Changing a nanobody against a DUF2218 domain-containing protein

The starting design is a 124-residue nanobody directed at a DUF2218 domain-containing protein from Gammaproteobacteria. Every structure and outcome here is computed, and none is measured.

Target: MSDGEEDGMVVVRDMGLSHREFFRSLQTLAREWQCQIRNDGVLIDYDGGEIDIVLGKEGRRRIAAMSLPRTEVRFCFSRLTLLQSKKFFYRFDLAYRRGGG

Starting nanobody: EVQLVESGGGVVQPGGSLRLSCAASGFTFSSVAMYWYRQAAGIERELIASISTDGSTRYVDSVKGRFTISRDNSENTMYLQMNSLRAEDTGLYYCTARKILSGIGNVFRFRRYWGQGTLVTVSS

Computed backbone of the complex, before any changes:
Amino acid sequence: MSDGEEDGMVVVRDMGLSHREFFRSLQTLAREWQCQIRNDGVLIDYDGGEIDIVLGKEGRRRIAAMSLPRTEVRFCFSRLTLLQSKKFFYRFDLAYRRGGG
Amino acid sequence: EVQLVESGGGVVQPGGSLRLSCAASGFTFSSVAMYWYRQAAGIERELIASISTDGSTRYVDSVKGRFTISRDNSENTMYLQMNSLRAEDTGLYYCTARKILSGIGNVFRFRRYWGQGTLVTVSS
Repeated sequence: MSDGEEDGMVVVRDMGLSHREFFRSLQTLAREWQCQIRNDGVLIDYDGGEIDIVLGKEGRRRIAAMSLPRTEVRFCFSRLTLLQSKKFFYRFDLAYRRGGG
Repeated sequence: EVQLVESGGGVVQPGGSLRLSCAASGFTFSSVAMYWYRQAAGIERELIASISTDGSTRYVDSVKGRFTISRDNSENTMYLQMNSLRAEDTGLYYCTARKILSGIGNVFRFRRYWGQGTLVTVSS
């Protein structure tokens, strides 16, 4: 079929969290959004489009003598405008505040 | 030109097995993650399994322990081994991949491609 392809946007973030921490913080958002949770991420039905969040391999970052978790996170936006992606990140970032914030 | 072609679907009895294939061309197969989705009549497509570039696999709970996703980078082919099939597994099975295009900084465009699907029917 000629509609067997679609364009989208992926935003890559290097987040200072483990996979466990990612899923813990996701719980609040999962009450608001239609989510399919899997081991390496979550698929979200959002504003008539789709956000596929894919967690990369969990790693560590050294800051002086400390070893802290880090995860590359890919946010794949399909059938969403730039404004809708900014709206998503505003809400996402509130749920994922780091450093006690 | 990117092409994804699924095959291996058919009619099986509950408890039976099938092995699906997704033959890929038009991109560097080893450099992208691959996904299986399925669609039952009257329901939206659902993700069921994925396999990353390093071979790590992921499954939704409804298929864990019964389905196995794998890839053969030398043959540009992804597989889904389906065991212990149930009536609720009936549906059209699609493979999909996202090809990353150009970008700036940490923001990239992608194009997602879908195959035409292969039909799996589980009935007694």

Numbering is sequential along each chain, and residues are the binder's unless marked as the target's. CDR3 pairs backbone to backbone with target residues 4 to 12, while its arginines reach acidic side chains. CDR2 lies against target Asn39 and Asp40. Each candidate is made from the parent, the best design so far.

1. Problem: In CDR3, Arg98 forms a salt bridge with target Asp52 and touches target Cys76, while Arg111 pairs with target Asp7. Would p.Arg98Thr/p.Arg111Gly be a predicted gain or loss for binding? Solution: A large loss. No reliable complex emerges. Removing two salt bridges may explain this, but their contributions cannot be separated here.

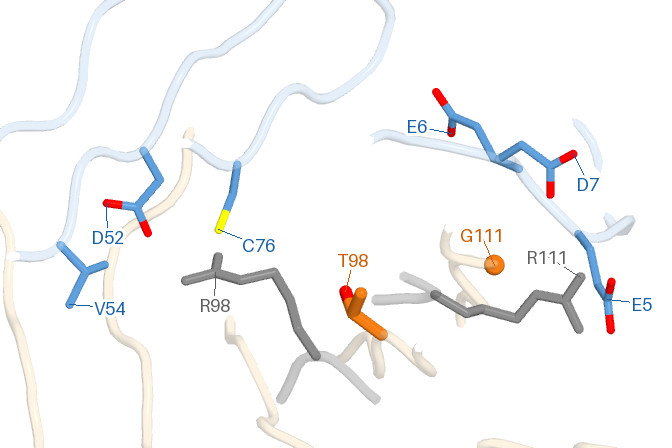
Changes p.Arg98Thr/p.Arg111Gly near target Asp7 and Asp52, with old side chains gray, new ones orange and target residues blue. These views use one predicted model apiece and draw its polar contacts as dashes; the text counts only contacts that most of the models share.

2. Problem: Rate p.Arg98His, replacing only the partner of target Asp52: helps, hurts, or neutral? Solution: It hurts predicted binding greatly. The binder's placement is again uncertain. Histidine, shorter and mostly uncharged, probably cannot replace the salt bridge.

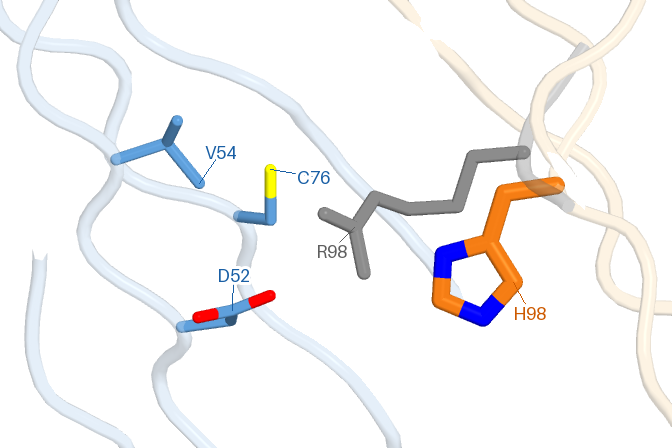
Change p.Arg98His near target Asp52, Val54 and Cys76.

3. Problem: Arg111 touches target Glu5 as well as pairing with target Asp7. What happens to binding with p.Arg111Ser? Solution: It is predicted to deteriorate. Serine hydrogen-bonds to both residues, but this acidic stretch apparently prefers a positive charge.

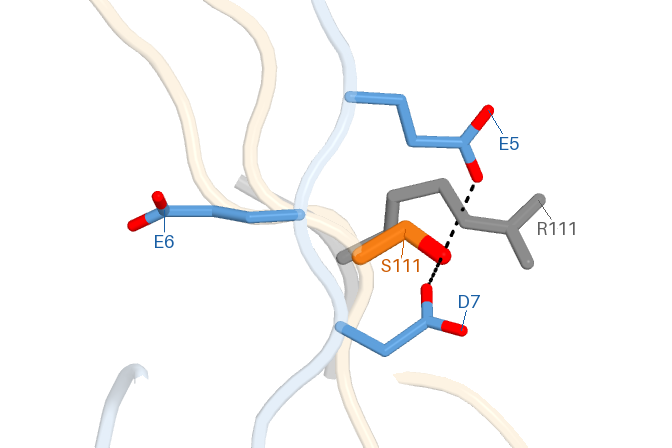
Change p.Arg111Ser beside target Glu5, Glu6 and Asp7.

4. Problem: CDR2's Ser50 grazes target Asp40, and CDR3's Asn106 hydrogen-bonds to the backbone of target Val12. True or false: p.Ser50Asn/p.Asn106Leu weakens predicted binding. Solution: True. Asn50 only brushes target Arg38 and Asp40. Leu106 keeps the backbone pairing but trades a side-chain hydrogen bond for packing. The contacts do not establish which change is responsible.

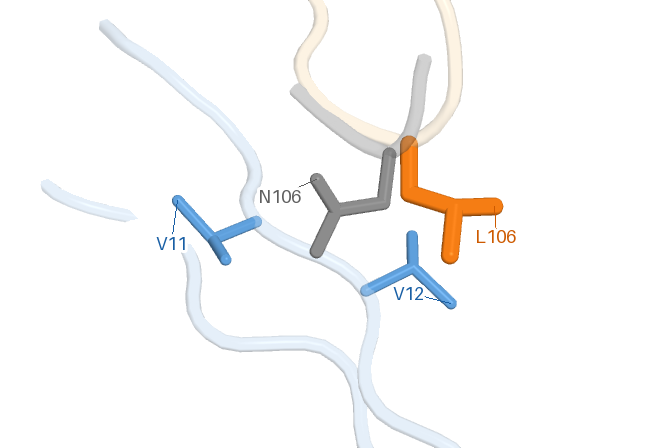
Change p.Asn106Leu beside target Val11 and Val12.

5. Problem: In CDR2, Arg58 rests against target Asn39 and Asp40, and Ser50 scarcely reaches the latter. Would p.Ser50Arg/p.Arg58Glu be a gain or a loss? Solution: A large predicted gain, and this candidate becomes the parent. Arg50 forms a salt bridge with target Asp40 and touches target Val54, while Glu58 hydrogen-bonds to the backbone of target Asn39. Together these plausibly outweigh having Arg50 near target Arg38 and Glu58 near target Asp40.

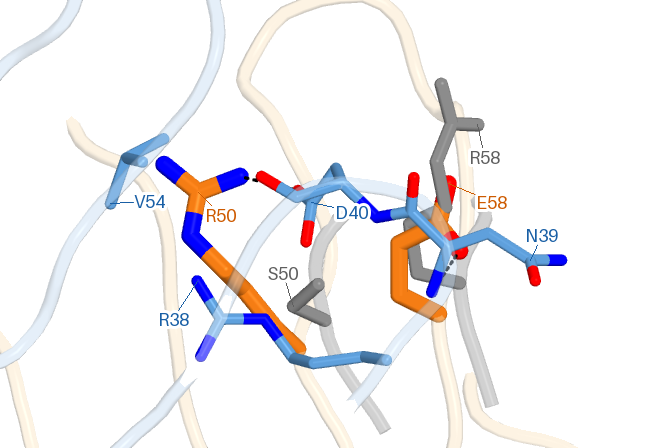
Changes p.Ser50Arg/p.Arg58Glu near target Arg38, Asn39, Asp40 and Val54.

6. Problem: Glu58 lies against target Arg38, Asn39 and Asp40. Rate p.Glu58His: helps, hurts, or neutral? Solution: It helps predicted binding and is carried forward with Arg50. Histidine keeps the packing and hydrogen-bonds to target Asn39 and Asp40. Removing a negative charge beside that aspartate probably contributes.

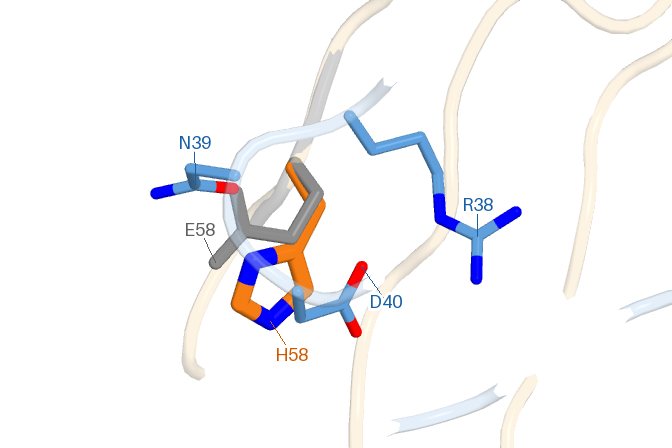
Change p.Glu58His against target Arg38, Asn39 and Asp40.

7. Problem: Arg50 pairs with target Asp40 and touches target Arg38 and Val54. What happens with p.Arg50Lys? Solution: Predicted binding stays about level, and the parent is kept. Lysine loses contact with target Val54 but retains the salt bridge, suggesting that charge matters most.

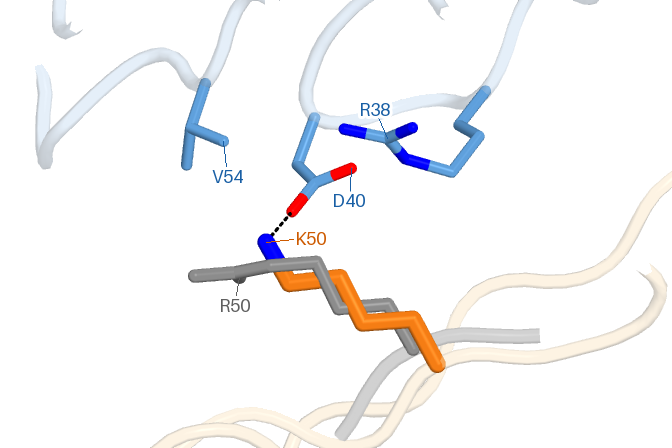
Change p.Arg50Lys near target Arg38, Asp40 and Val54.

8. Problem: In CDR3, Phe108 covers target Val10 and Val12, while Phe110 nestles among target Gly8, Met9, Val10, Cys76 and Phe77. True or false: p.Phe108Val/p.Phe110Leu is predicted to bind less well than the parent. Solution: True, far less well. No dependable binding arrangement is found. Smaller side chains may underfill this hydrophobic patch, though neither change is isolated.

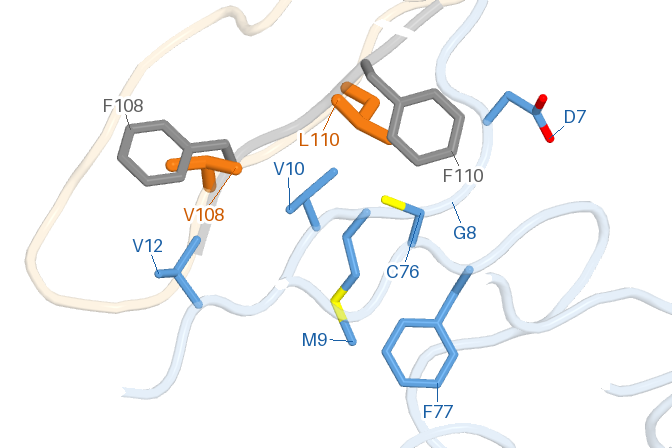
Changes p.Phe108Val/p.Phe110Leu near target Val10, Val12, Cys76 and Phe77.

9. Problem: Arg98 still meets target Asp52 and Cys76. Would p.Arg98Ile be a gain or a loss? Solution: A large predicted loss. Isoleucine makes no lasting target contact, and Arg112 loses its salt bridge to target Glu50. A short hydrocarbon apparently lacks the reach and charge needed here.

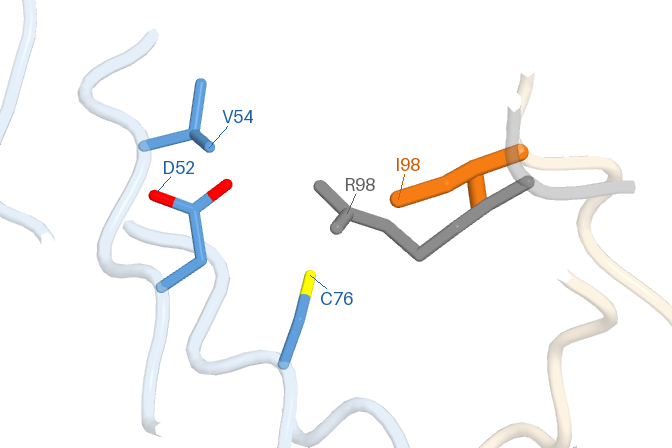
Change p.Arg98Ile near target Asp52, Val54 and Cys76.

10. Problem: CDR2's Thr57 grazes target Asn39, and CDR3's Tyr113 leans on target Glu5. Rate p.Thr57Ile/p.Tyr113Phe: helps, hurts, or neutral? Solution: It hurts predicted binding. Phe113 keeps its contact, but Ile57 has no stable partner and His58 loses its hydrogen bond to target Asn39. CDR2 may be disturbed, although either change could be responsible.

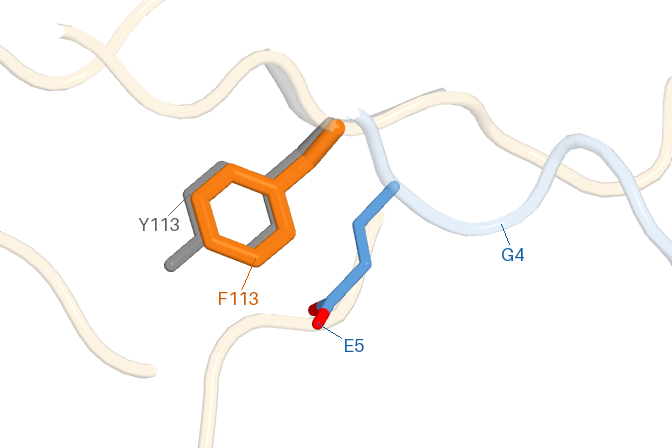
Change p.Tyr113Phe beside target Gly4 and Glu5.

11. Problem: Arg50 pairs with target Asp40, and Phe110 reaches target Cys76 and Phe77. What happens with p.Arg50Tyr/p.Phe110Met? Solution: Predicted binding deteriorates sharply. Tyr50 offers a hydrogen bond in place of the salt bridge. Met110 keeps its backbone pairing but no longer touches target Cys76 or Phe77. Both losses could contribute.

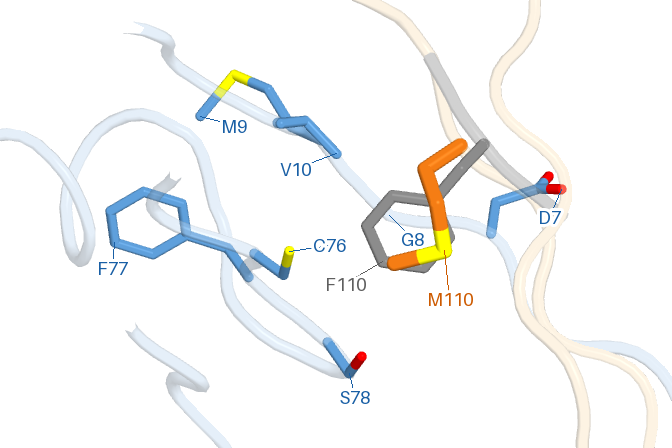
Change p.Phe110Met near target Gly8, Val10, Cys76 and Phe77.

12. Problem: His58 hydrogen-bonds to target Asn39 and Asp40, while neighboring Tyr59 skims target residues 37 to 39. True or false: p.His58Asn/p.Tyr59Gln weakens predicted binding. Solution: False; it is about equal, and the parent stays. Asn58 retains the packing and hydrogen-bonds to target Asp40, probably standing in for histidine. Gln59 remains peripheral.

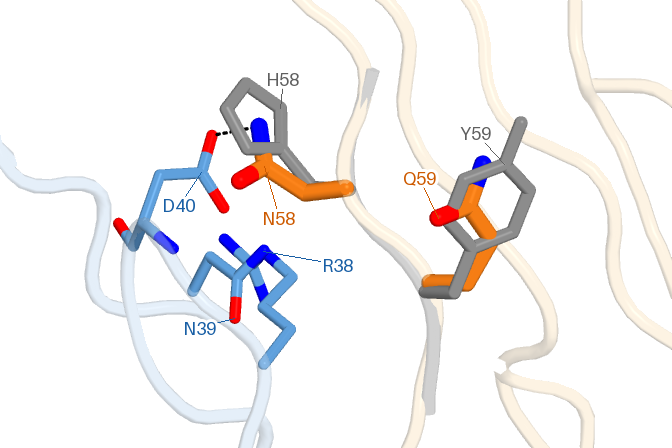
Changes p.His58Asn/p.Tyr59Gln near target Arg38, Asn39 and Asp40.

13. Problem: Asn106 hydrogen-bonds to target Val12 through both backbone and side chain. Would p.Asn106Met be a predicted gain or loss? Solution: Neither, so it is not kept. Methionine preserves the backbone pairing and lies against the valine, suggesting that the side-chain hydrogen bond is replaceable.

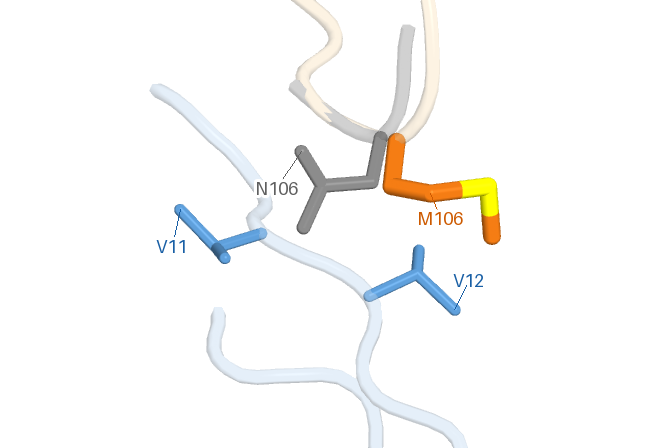
Change p.Asn106Met beside target Val11 and Val12.

14. Problem: Arg50 and His58 both engage target Asp40. Rate p.Arg50Ser/p.His58Asn: helps, hurts, or neutral? Solution: It hurts predicted binding. Asn58 still hydrogen-bonds to the aspartate, but Ser50 hardly reaches it. Since candidate 12 tolerates Asn58, the missing salt bridge is the likelier cause.

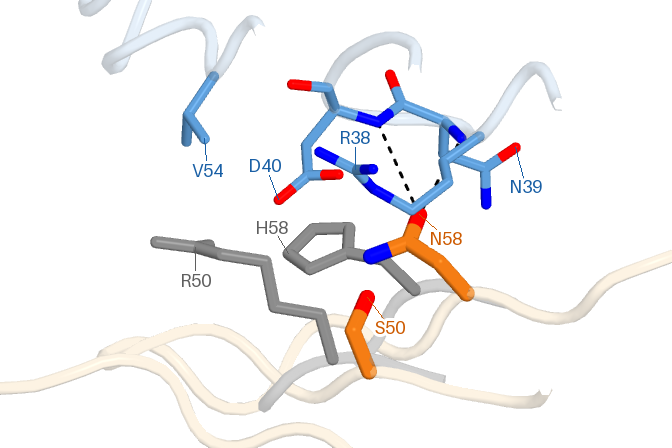
Changes p.Arg50Ser/p.His58Asn near target Arg38, Asn39 and Asp40.

15. Problem: Phe108 lies across target Val10 and Val12. What happens with p.Phe108Tyr? Solution: Binding is expected to stay level, and the parent remains. Tyrosine keeps the packing and backbone pairing, so either aromatic ring seems to suit these valines.

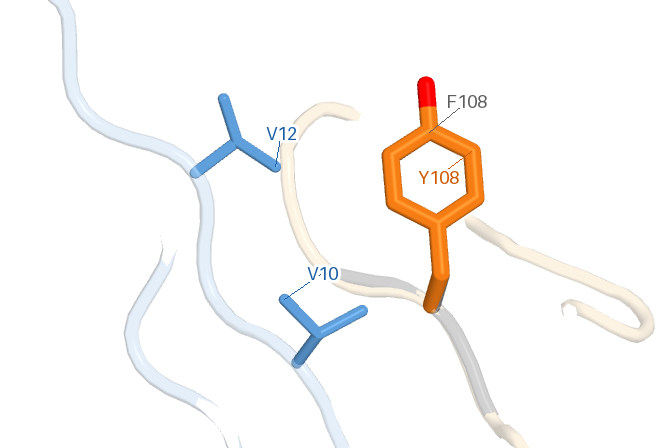
Change p.Phe108Tyr against target Val10 and Val12.

16. Problem: CDR1's Tyr35 touches and hydrogen-bonds to target Asp52. True or false: p.Tyr35Leu is predicted to bind less well than the parent. Solution: True. Leucine only brushes the aspartate, probably missing both tyrosine's length and its hydroxyl.

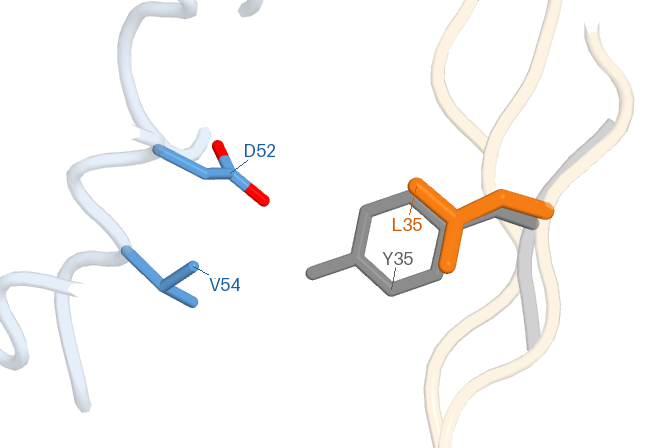
Change p.Tyr35Leu near target Asp52 and Val54.

17. Problem: Arg50 pairs with target Asp40, and Arg98 with target Asp52. Would p.Arg50Lys/p.Arg98Gly be a gain or a loss? Solution: A large predicted loss. Lys50 keeps its salt bridge, but Gly98 has no consistent contact, and Phe110 loses target Cys76 and Phe77. Lys50 alone is neutral, which points to Gly98, perhaps also through a looser CDR3.

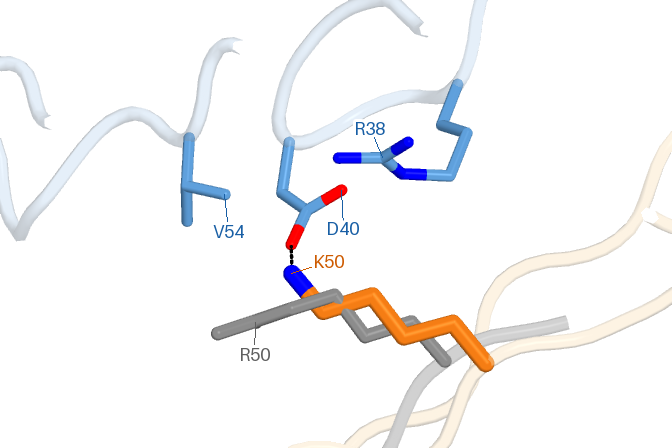
Change p.Arg50Lys near target Arg38, Asp40 and Val54.

18. Problem: Arg50 touches both positive target Arg38 and negative target Asp40. Rate p.Arg50Asp: helps, hurts, or neutral? Solution: It hurts predicted binding greatly. Asp50 forms a salt bridge with target Arg38 but puts negative charge beside target Asp40, and His58 loses its hydrogen bond to target Asn39. Complementing the target's aspartate appears more valuable than complementing its arginine.

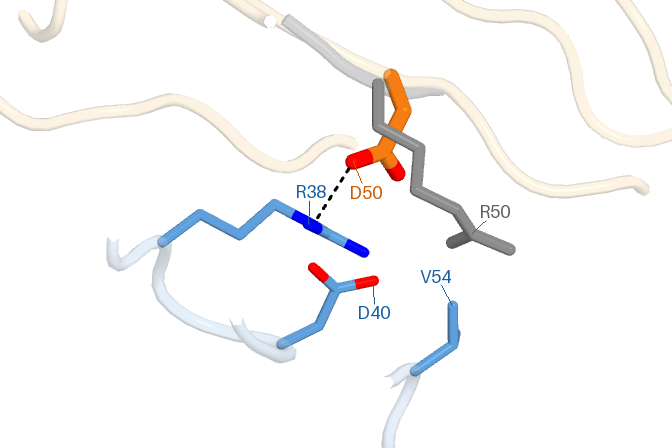
Change p.Arg50Asp near target Arg38, Asp40 and Val54.

19. Problem: Tyr113 rests on target Glu5. What happens with p.Tyr113Asn? Solution: Predicted binding stays about level, and the parent is retained. Asparagine hydrogen-bonds to the glutamate, which may offset the lost ring contact.

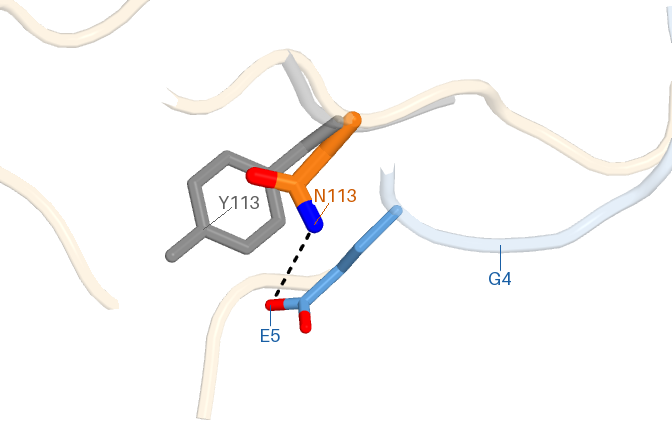
Change p.Tyr113Asn beside target Gly4 and Glu5.

The best design overall is candidate 6, which differs from the start by p.Ser50Arg/p.Arg58His and is predicted to bind far better.

Final nanobody: EVQLVESGGGVVQPGGSLRLSCAASGFTFSSVAMYWYRQAAGIERELIARISTDGSTHYVDSVKGRFTISRDNSENTMYLQMNSLRAEDTGLYYCTARKILSGIGNVFRFRRYWGQGTLVTVSS

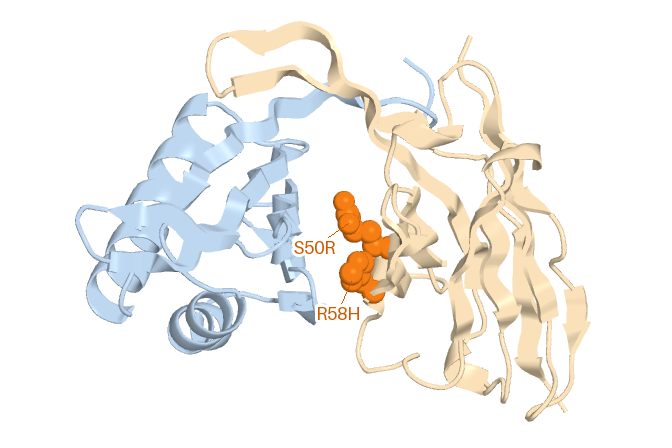
The final complex, with the target pale blue, the binder pale orange and the side chains of p.Ser50Arg/p.Arg58His as orange spheres.

The predictions favor a binder whose CDR3 pairs with the target's strand and meets its acidic residues with positive charge: above all Arg98 at target Asp52, then Arg111 at target Asp7. Tyr35 adds a hydrogen bond to target Asp52. Aromatic rings at 108 and 110 appear to suit the hydrophobic patch, although the evidence for 110 comes only from paired changes. Around target Asp40, they favor arginine or lysine at 50 and an uncharged hydrogen-bonding residue at 58, histidine or probably asparagine. Position 106 tolerates methionine, and 113 tolerates asparagine. They argue against replacing Arg98, shrinking both phenylalanines, removing the polar partners of the target's aspartates, or placing an acid beside target Asp40.